# A nanobody interface on a COQ9 C-terminal domain-containing protein

The nanobody covered a patch of helical surface and an adjoining loop on a COQ9 C-terminal domain-containing protein from Rhodospirillales. The patch was largely nonpolar, with charged side chains around its edge. Every structure and outcome described here was computed, and none was measured.

Target sequence: MSLNDLRAQILAATLPELAFEGVTDKALVRGALDAGLAPEAAERAFPGGVAEMIRFWSQTSDQTMMEGIEALAPKPQRLSDRIAAAVRLRLEADADHREAVRRTASYLALPWNTTLALQCLWATVDAIWYAVGDSATDFSWYTKRATLAAAYGATLLCWLDDESENSEATWAFLERRIGEASDLTTLRSRLSARFTRPGHWRRPRTQF

Starting nanobody: EVQLVESGGGLVQAGGSLRLSCVASGITVRSRQLAWYRQPPGNERDWVATIYLTLTLYADSVKGRFTVSRDNAKNTLYLQMNSLEPEDTATYYCWDKNNNIWGQGTLVTVSS

Residues are numbered sequentially along each chain, without an antibody numbering scheme. In the starting model, the binder's CDR2 lay across target G68, L72, A85, R88, L89 and E92. CDR1 and CDR3 met target A71 and A73, while the framework reached target P74, R78 and D81. Each trial edited the baseline, meaning the best design up to that point.

## The helical face and adjoining loop

Trial 1 made two CDR2 edits, L53→N + L55→D. Binder L53 had only grazed target L89 and E92, whereas L55 had nestled against target L72, A85, R88 and L89. The modelled interface deteriorated sharply, and no reliable binding pose emerged. Placing a carboxylate among nonpolar groups was probably costly, although the two edits were not separated.

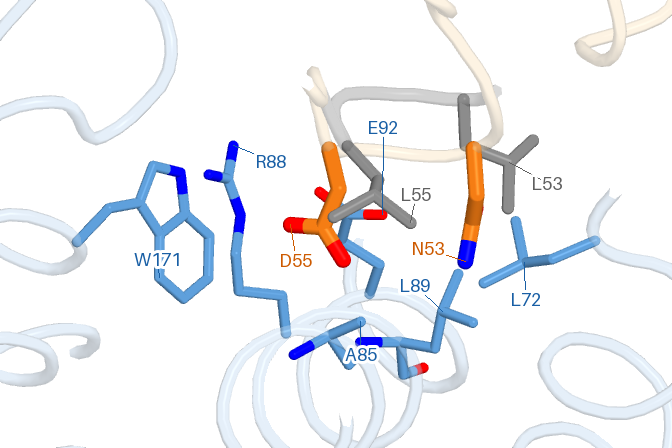
L53→N + L55→D laid onto the baseline pose near target L72, A85, R88, L89 and E92, with old side chains gray, new ones orange and target residues blue. In every panel, a dashed line is a polar contact in that particular model; the description keeps to bonds found in a majority of the models.

In trial 2, W95→L replaced a CDR3 tryptophan that rested on target A73. A large deterioration of the modelled interface followed, leaving the binder's placement uncertain. One contact hardly explained so much, and the broad ring may also have supported neighbouring binder side chains.

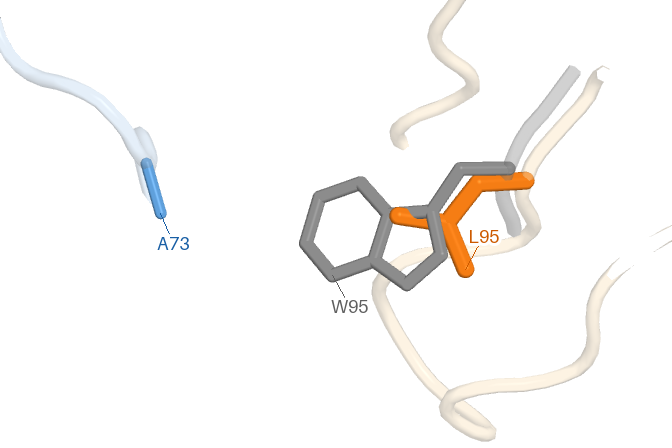
W95→L beside target A73.

Trial 3 combined Y52→F + L55→Y. In CDR2, Y52 had lain against target G68 and L89, next to the nonpolar site holding binder L55. The modelled interface deteriorated greatly, with no dependable pose. An aromatic ring may have been too bulky at position 55, but losing the hydroxyl at 52 could also have mattered.

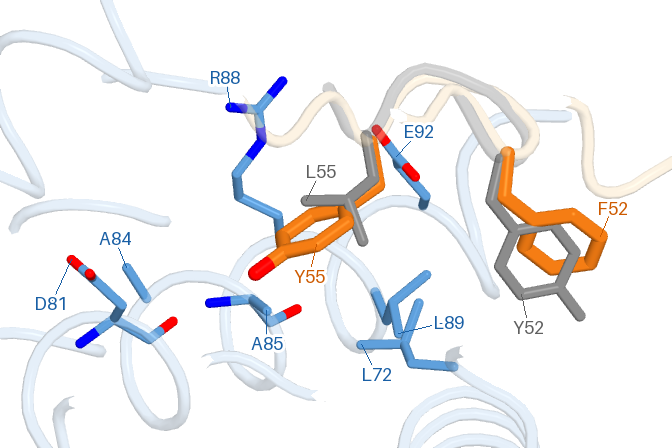
Y52→F + L55→Y laid onto the baseline pose, with target L72, A85, R88 and L89.

Trial 4, L57→I, altered a CDR2 leucine in contact with target L72 and P76. Once more the modelled interface deteriorated severely, and the complex could not be predicted with confidence. Isoleucine is as large as leucine but branches nearer the backbone, so shape appeared to matter as well as hydrophobicity.

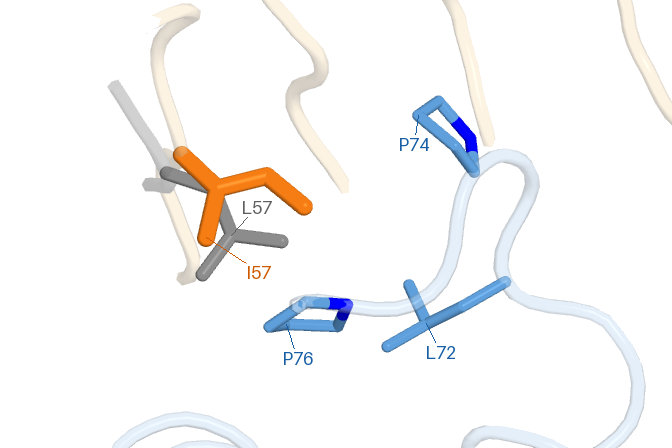
L57→I beside target L72, P74 and P76.

Trial 5 paired T50→Y + L55→Y. CDR2 residue T50 had brushed target A73 and P74, while L55 had its usual partners around target L72 and L89. The result was a much deteriorated modelled interface without a credible pose. Either new ring could have crowded the target.

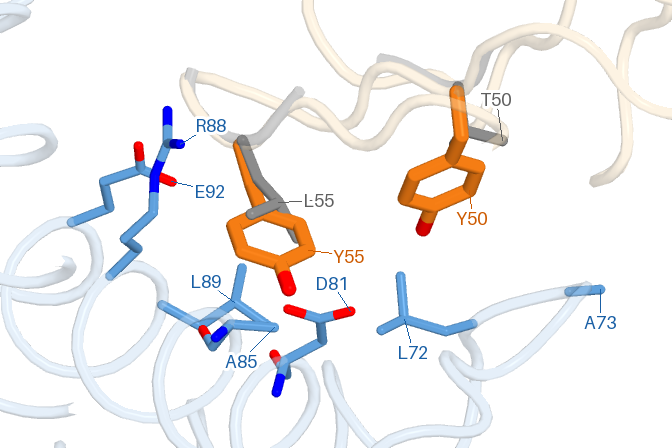
T50→Y + L55→Y laid onto the baseline pose near target L72, A73, A85, R88 and L89.

## CDR1, CDR2 and the surface around target L89

Trial 6 introduced R32→N + L53→R. Binder R32, in CDR1, had no consistent target contact, and L53 lay at the fringe of target L89 and E92. The modelled interface improved greatly, and this variant became the baseline. N32 also stayed clear of the target, R53 just reached target T64, and binder T54 lost its packing against target E92. These contacts did not explain the gain, and neither edit could be credited alone.

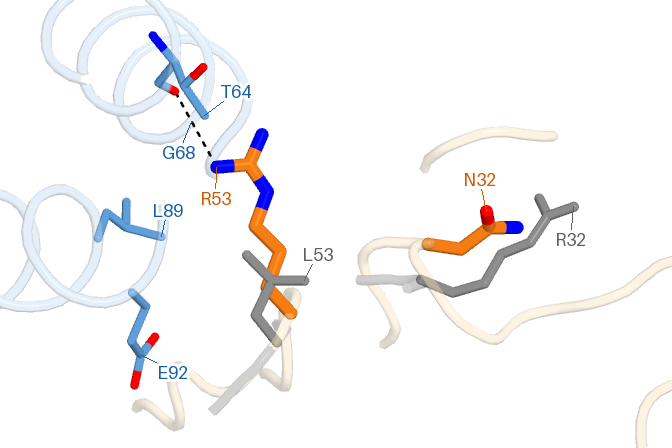
R32→N + L53→R, with target T64, G68, L89 and E92.

Trial 7 applied Y52→F + L55→D to this baseline, changing two binder residues that shared target L89 and also covered target G68, L72, A85 and R88. The modelled interface deteriorated drastically, and no trustworthy pose was found. As in trial 1, the nearby target R88 apparently could not offset the burial of an aspartate, though F52 may have contributed.

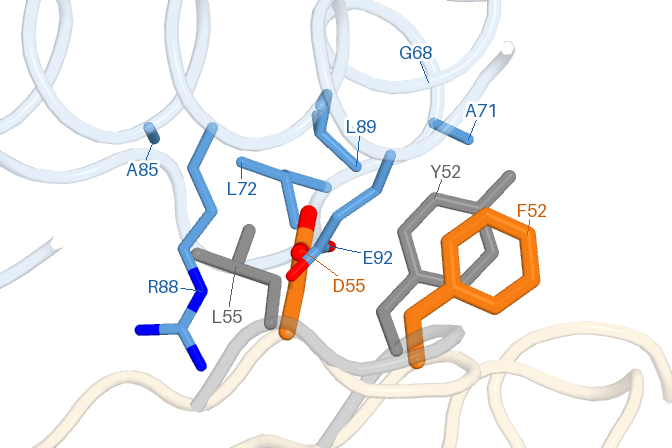
Y52→F + L55→D laid onto the baseline pose, with target G68, L72, A85, R88 and L89.

In trial 8 the edits were T56→N + L57→M. Binder T56, in CDR2, had lightly touched target R88, and L57 had leaned on target L72 and P76. The modelled interface deteriorated. Both new residues kept the same partners, so the contacts offered no explanation. Flexible methionine may have fitted less snugly than leucine, but N56 could equally have been responsible.

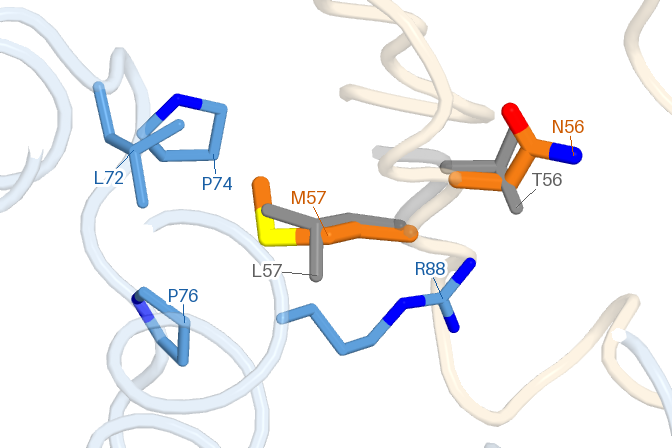
T56→N + L57→M near target L72, P76 and R88.

Trial 9, T54→V, changed a CDR2 threonine that hydrogen-bonded to target E92 and, through its backbone, to target R88. This caused the modelled interface to deteriorate. V54 kept the backbone bond but only packed against E92. Binder R53 gained packing and a salt bridge with E92, while binder Y52 lost contact with target G68. With tyrosine at 52, the new contacts seemingly did not make up for those lost.

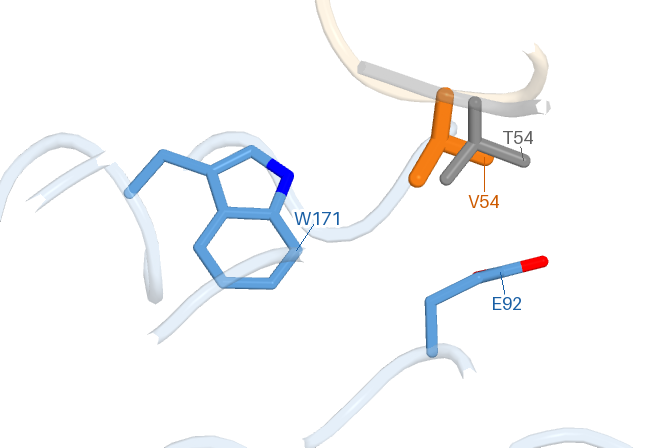
T54→V beside target E92 and W171.

## The surface around target A71 and L72

Trial 10 tested L55→I + K97→F. Binder L55 sat in its site beside target L72, and K97, in CDR3, hydrogen-bonded to the backbone of target A71 while contacting A71 and A73. The modelled interface deteriorated substantially, and the pose was unresolved. Phenylalanine cannot donate a side-chain hydrogen bond, and isoleucine changes the branching at 55, so either could have been the cause.

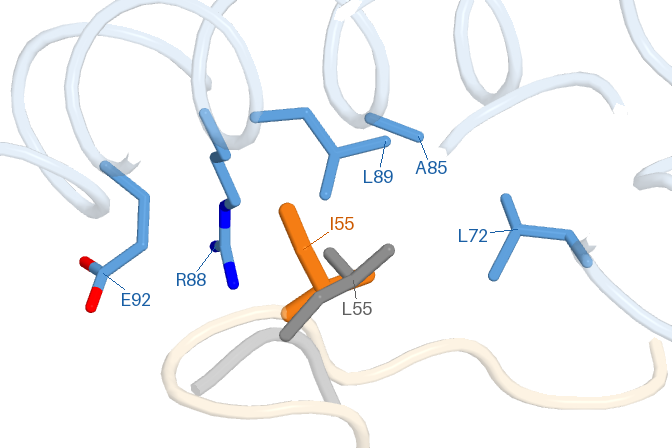
The L55→I edit among target L72, A85, R88 and L89.

Trial 11 made Q33→I + L55→F. CDR1 residue Q33 had hydrogen-bonded to the backbone of target A71 and A73 and, like binder L55, had touched target L72. Deterioration of the modelled interface was again large, with no convincing pose. Isoleucine probably left the target's backbone groups without a partner, and phenylalanine may have overfilled the leucine site.

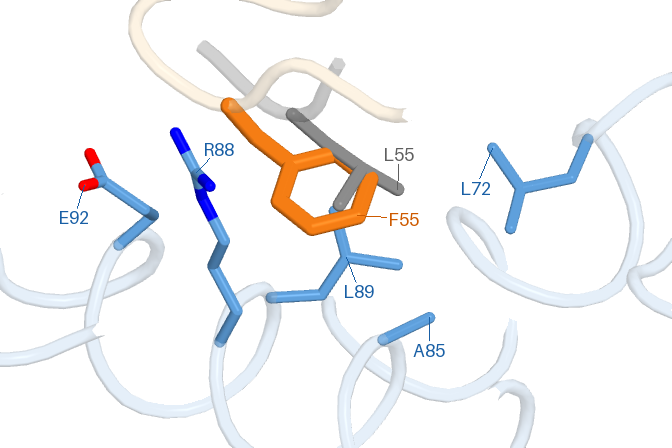
The L55→F edit among target L72, A85, R88 and L89.

## CDR2 between target G68 and E92

Trial 12 enlarged the binder ring over target G68 and L89 with Y52→W. The modelled interface deteriorated. W52 retained both contacts and added target A71 and L72, so wider coverage was not enough while position 54 held threonine. The contacts did not reveal why.

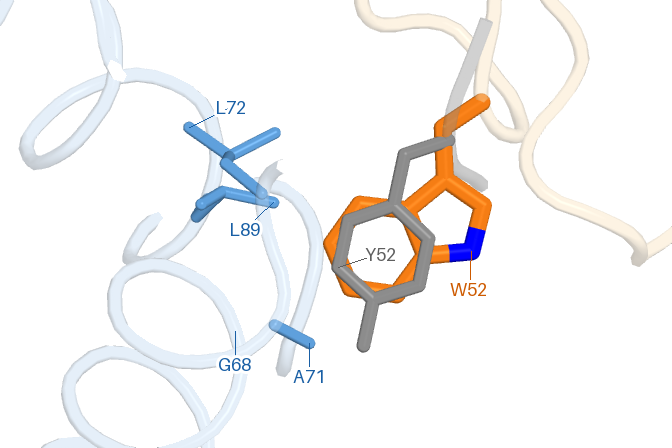
Y52→W against target G68, A71, L72 and L89.

Trial 13, Y52→S + T54→I, changed both the ring on target G68 and L89 and the threonine bonded to target R88 and E92. The modelled interface deteriorated steeply, and the binder could not be placed reliably. Serine likely left the surface over G68 uncovered, while isoleucine added bulk and removed a hydroxyl.

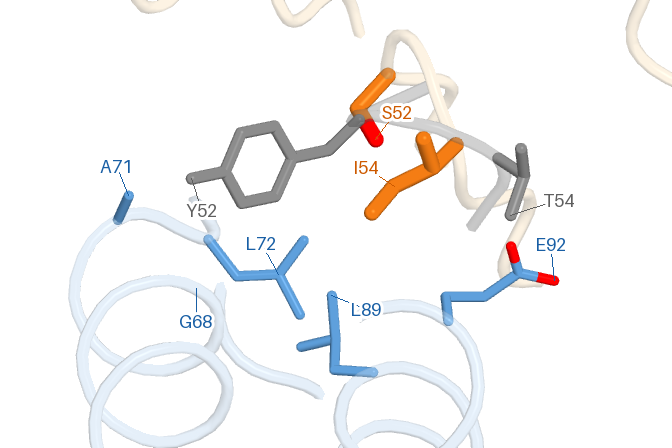
Y52→S + T54→I near target G68, L72, L89 and E92.

Trial 14 joined Y52→R + T56→Y, replacing the same ring and the binder threonine that skimmed target R88. The prediction gave a heavily deteriorated modelled interface of uncertain geometry. Charged, flexible arginine may have been a poor cover for the nonpolar surface, although the effect of Y56 was not isolated.

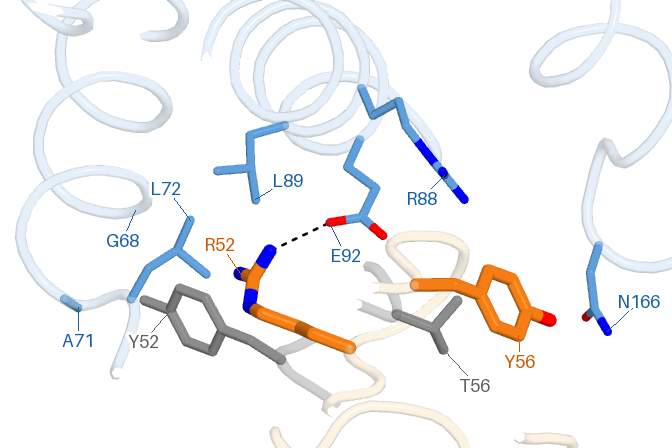
Y52→R + T56→Y near target G68, L72, R88 and L89.

Trial 15 brought together Y52→W + T54→V, again at the binder residues facing target G68 and L89 and target R88 and E92, respectively. The modelled interface improved, and the pair entered the baseline. W52 lay on target G68 and L72. V54 kept its backbone bond to R88 and packed against R88, E92 and target W171. Binder R53 formed a salt bridge with E92, and binder D60 gained packing on target R78. Since each edit alone had been unfavorable, the benefit depended on the combination. Tryptophan may have preserved the G68 contact lost in trial 9 while valine seated itself near W171.

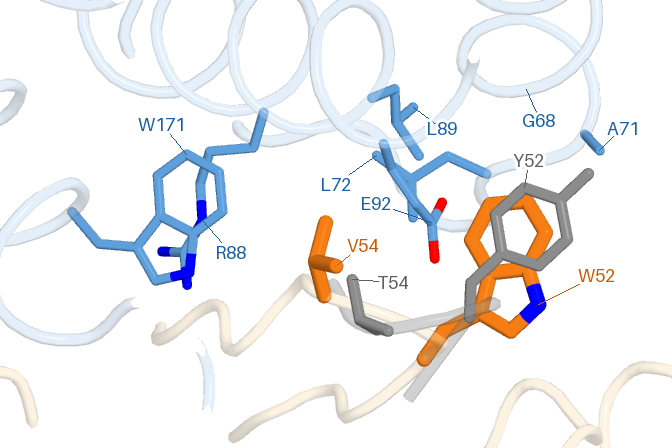
Y52→W + T54→V, with target G68, L72, R88, E92 and W171.

## The charged edge at target R88 and E92

In trial 16, T56→E replaced the binder threonine in marginal contact with target R88. The modelled interface improved further, and the edit was carried forward. E56 still only grazed R88, and binder W95 lost its contact with target A73. No new salt bridge appeared, so longer-range attraction to the arginine was a plausible but unconfirmed reason.

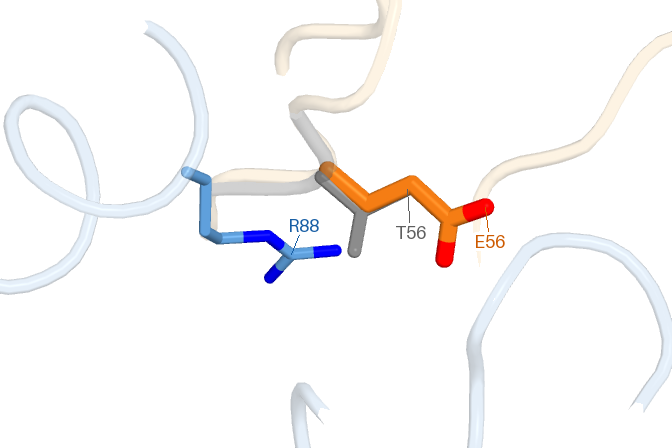
T56→E beside target R88.

Trial 17 made R53→K + E56→I. Binder R53 had packed against target E92 and formed a salt bridge with it, and E56 had sat near target R88. The modelled interface deteriorated markedly. K53 kept the packing but not the bridge, and I56 had no stable target contact. Binder V54 and D60 lost packing on target R88 and R78, respectively, while W52 gained target L89 and W95 regained target A73. Weaker charge pairing was a likely reason, though the edits' shares were unknown.

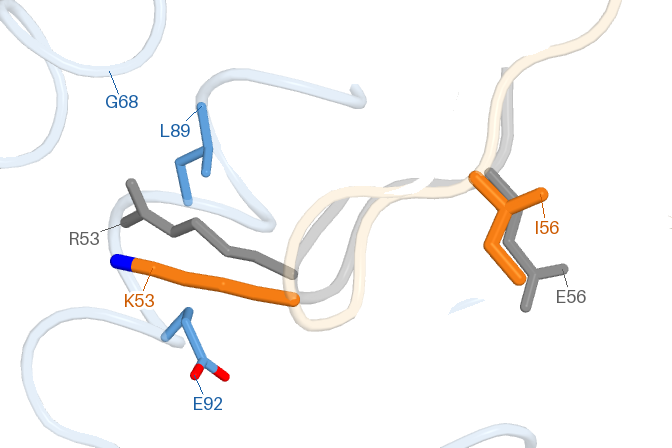
R53→K + E56→I, with target G68, L89 and E92.

## What the target wants from a binder

The best design was that of trial 16, carrying R32→N + Y52→W + L53→R + T54→V + T56→E. Its interface was confidently modelled and greatly improved over the start.

Final nanobody: EVQLVESGGGLVQAGGSLRLSCVASGITVRSNQLAWYRQPPGNERDWVATIWRVLELYADSVKGRFTVSRDNAKNTLYLQMNSLEPEDTATYYCWDKNNNIWGQGTLVTVSS

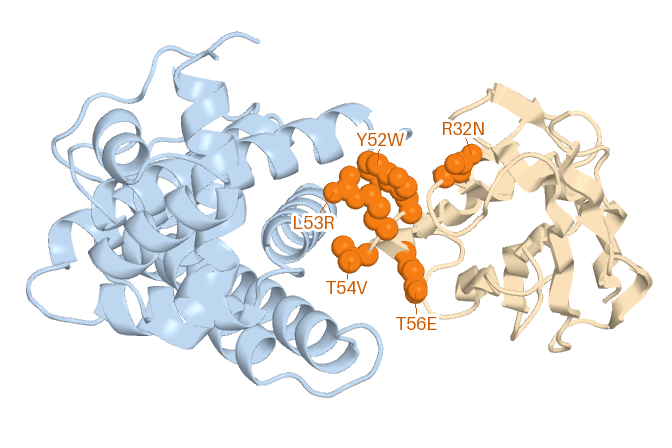
The final complex, with the target pale blue, the binder pale orange and side chains that differ from the start shown as orange spheres.

The predictions favored a closely fitted nonpolar core, with binder L55 against target L72, A85, R88 and L89, and binder L57 against target L72 and P76. Every variant that changed either leucine fared worse, although L55 was never edited alone. They also favored an aromatic ring at binder position 52 over target G68, with tryptophan preferred only alongside V54.

Around this core, the favored design kept hydrogen-bond donors at binder positions 33 and 97, facing the target backbone at A71 and A73. It placed binder R53 against target E92 and binder E56 near target R88. The untested framework contacts remained: binder W47 on target P74, and salt bridges from binder D60 and K63 to target R78 and D81.

The predictions argued against leucine at binder position 95 and isoleucine at 57. Less directly, since these came from paired edits, they discouraged charge, rings or altered branching at 55, serine or arginine at 52, and nonpolar replacements at 33 and 97.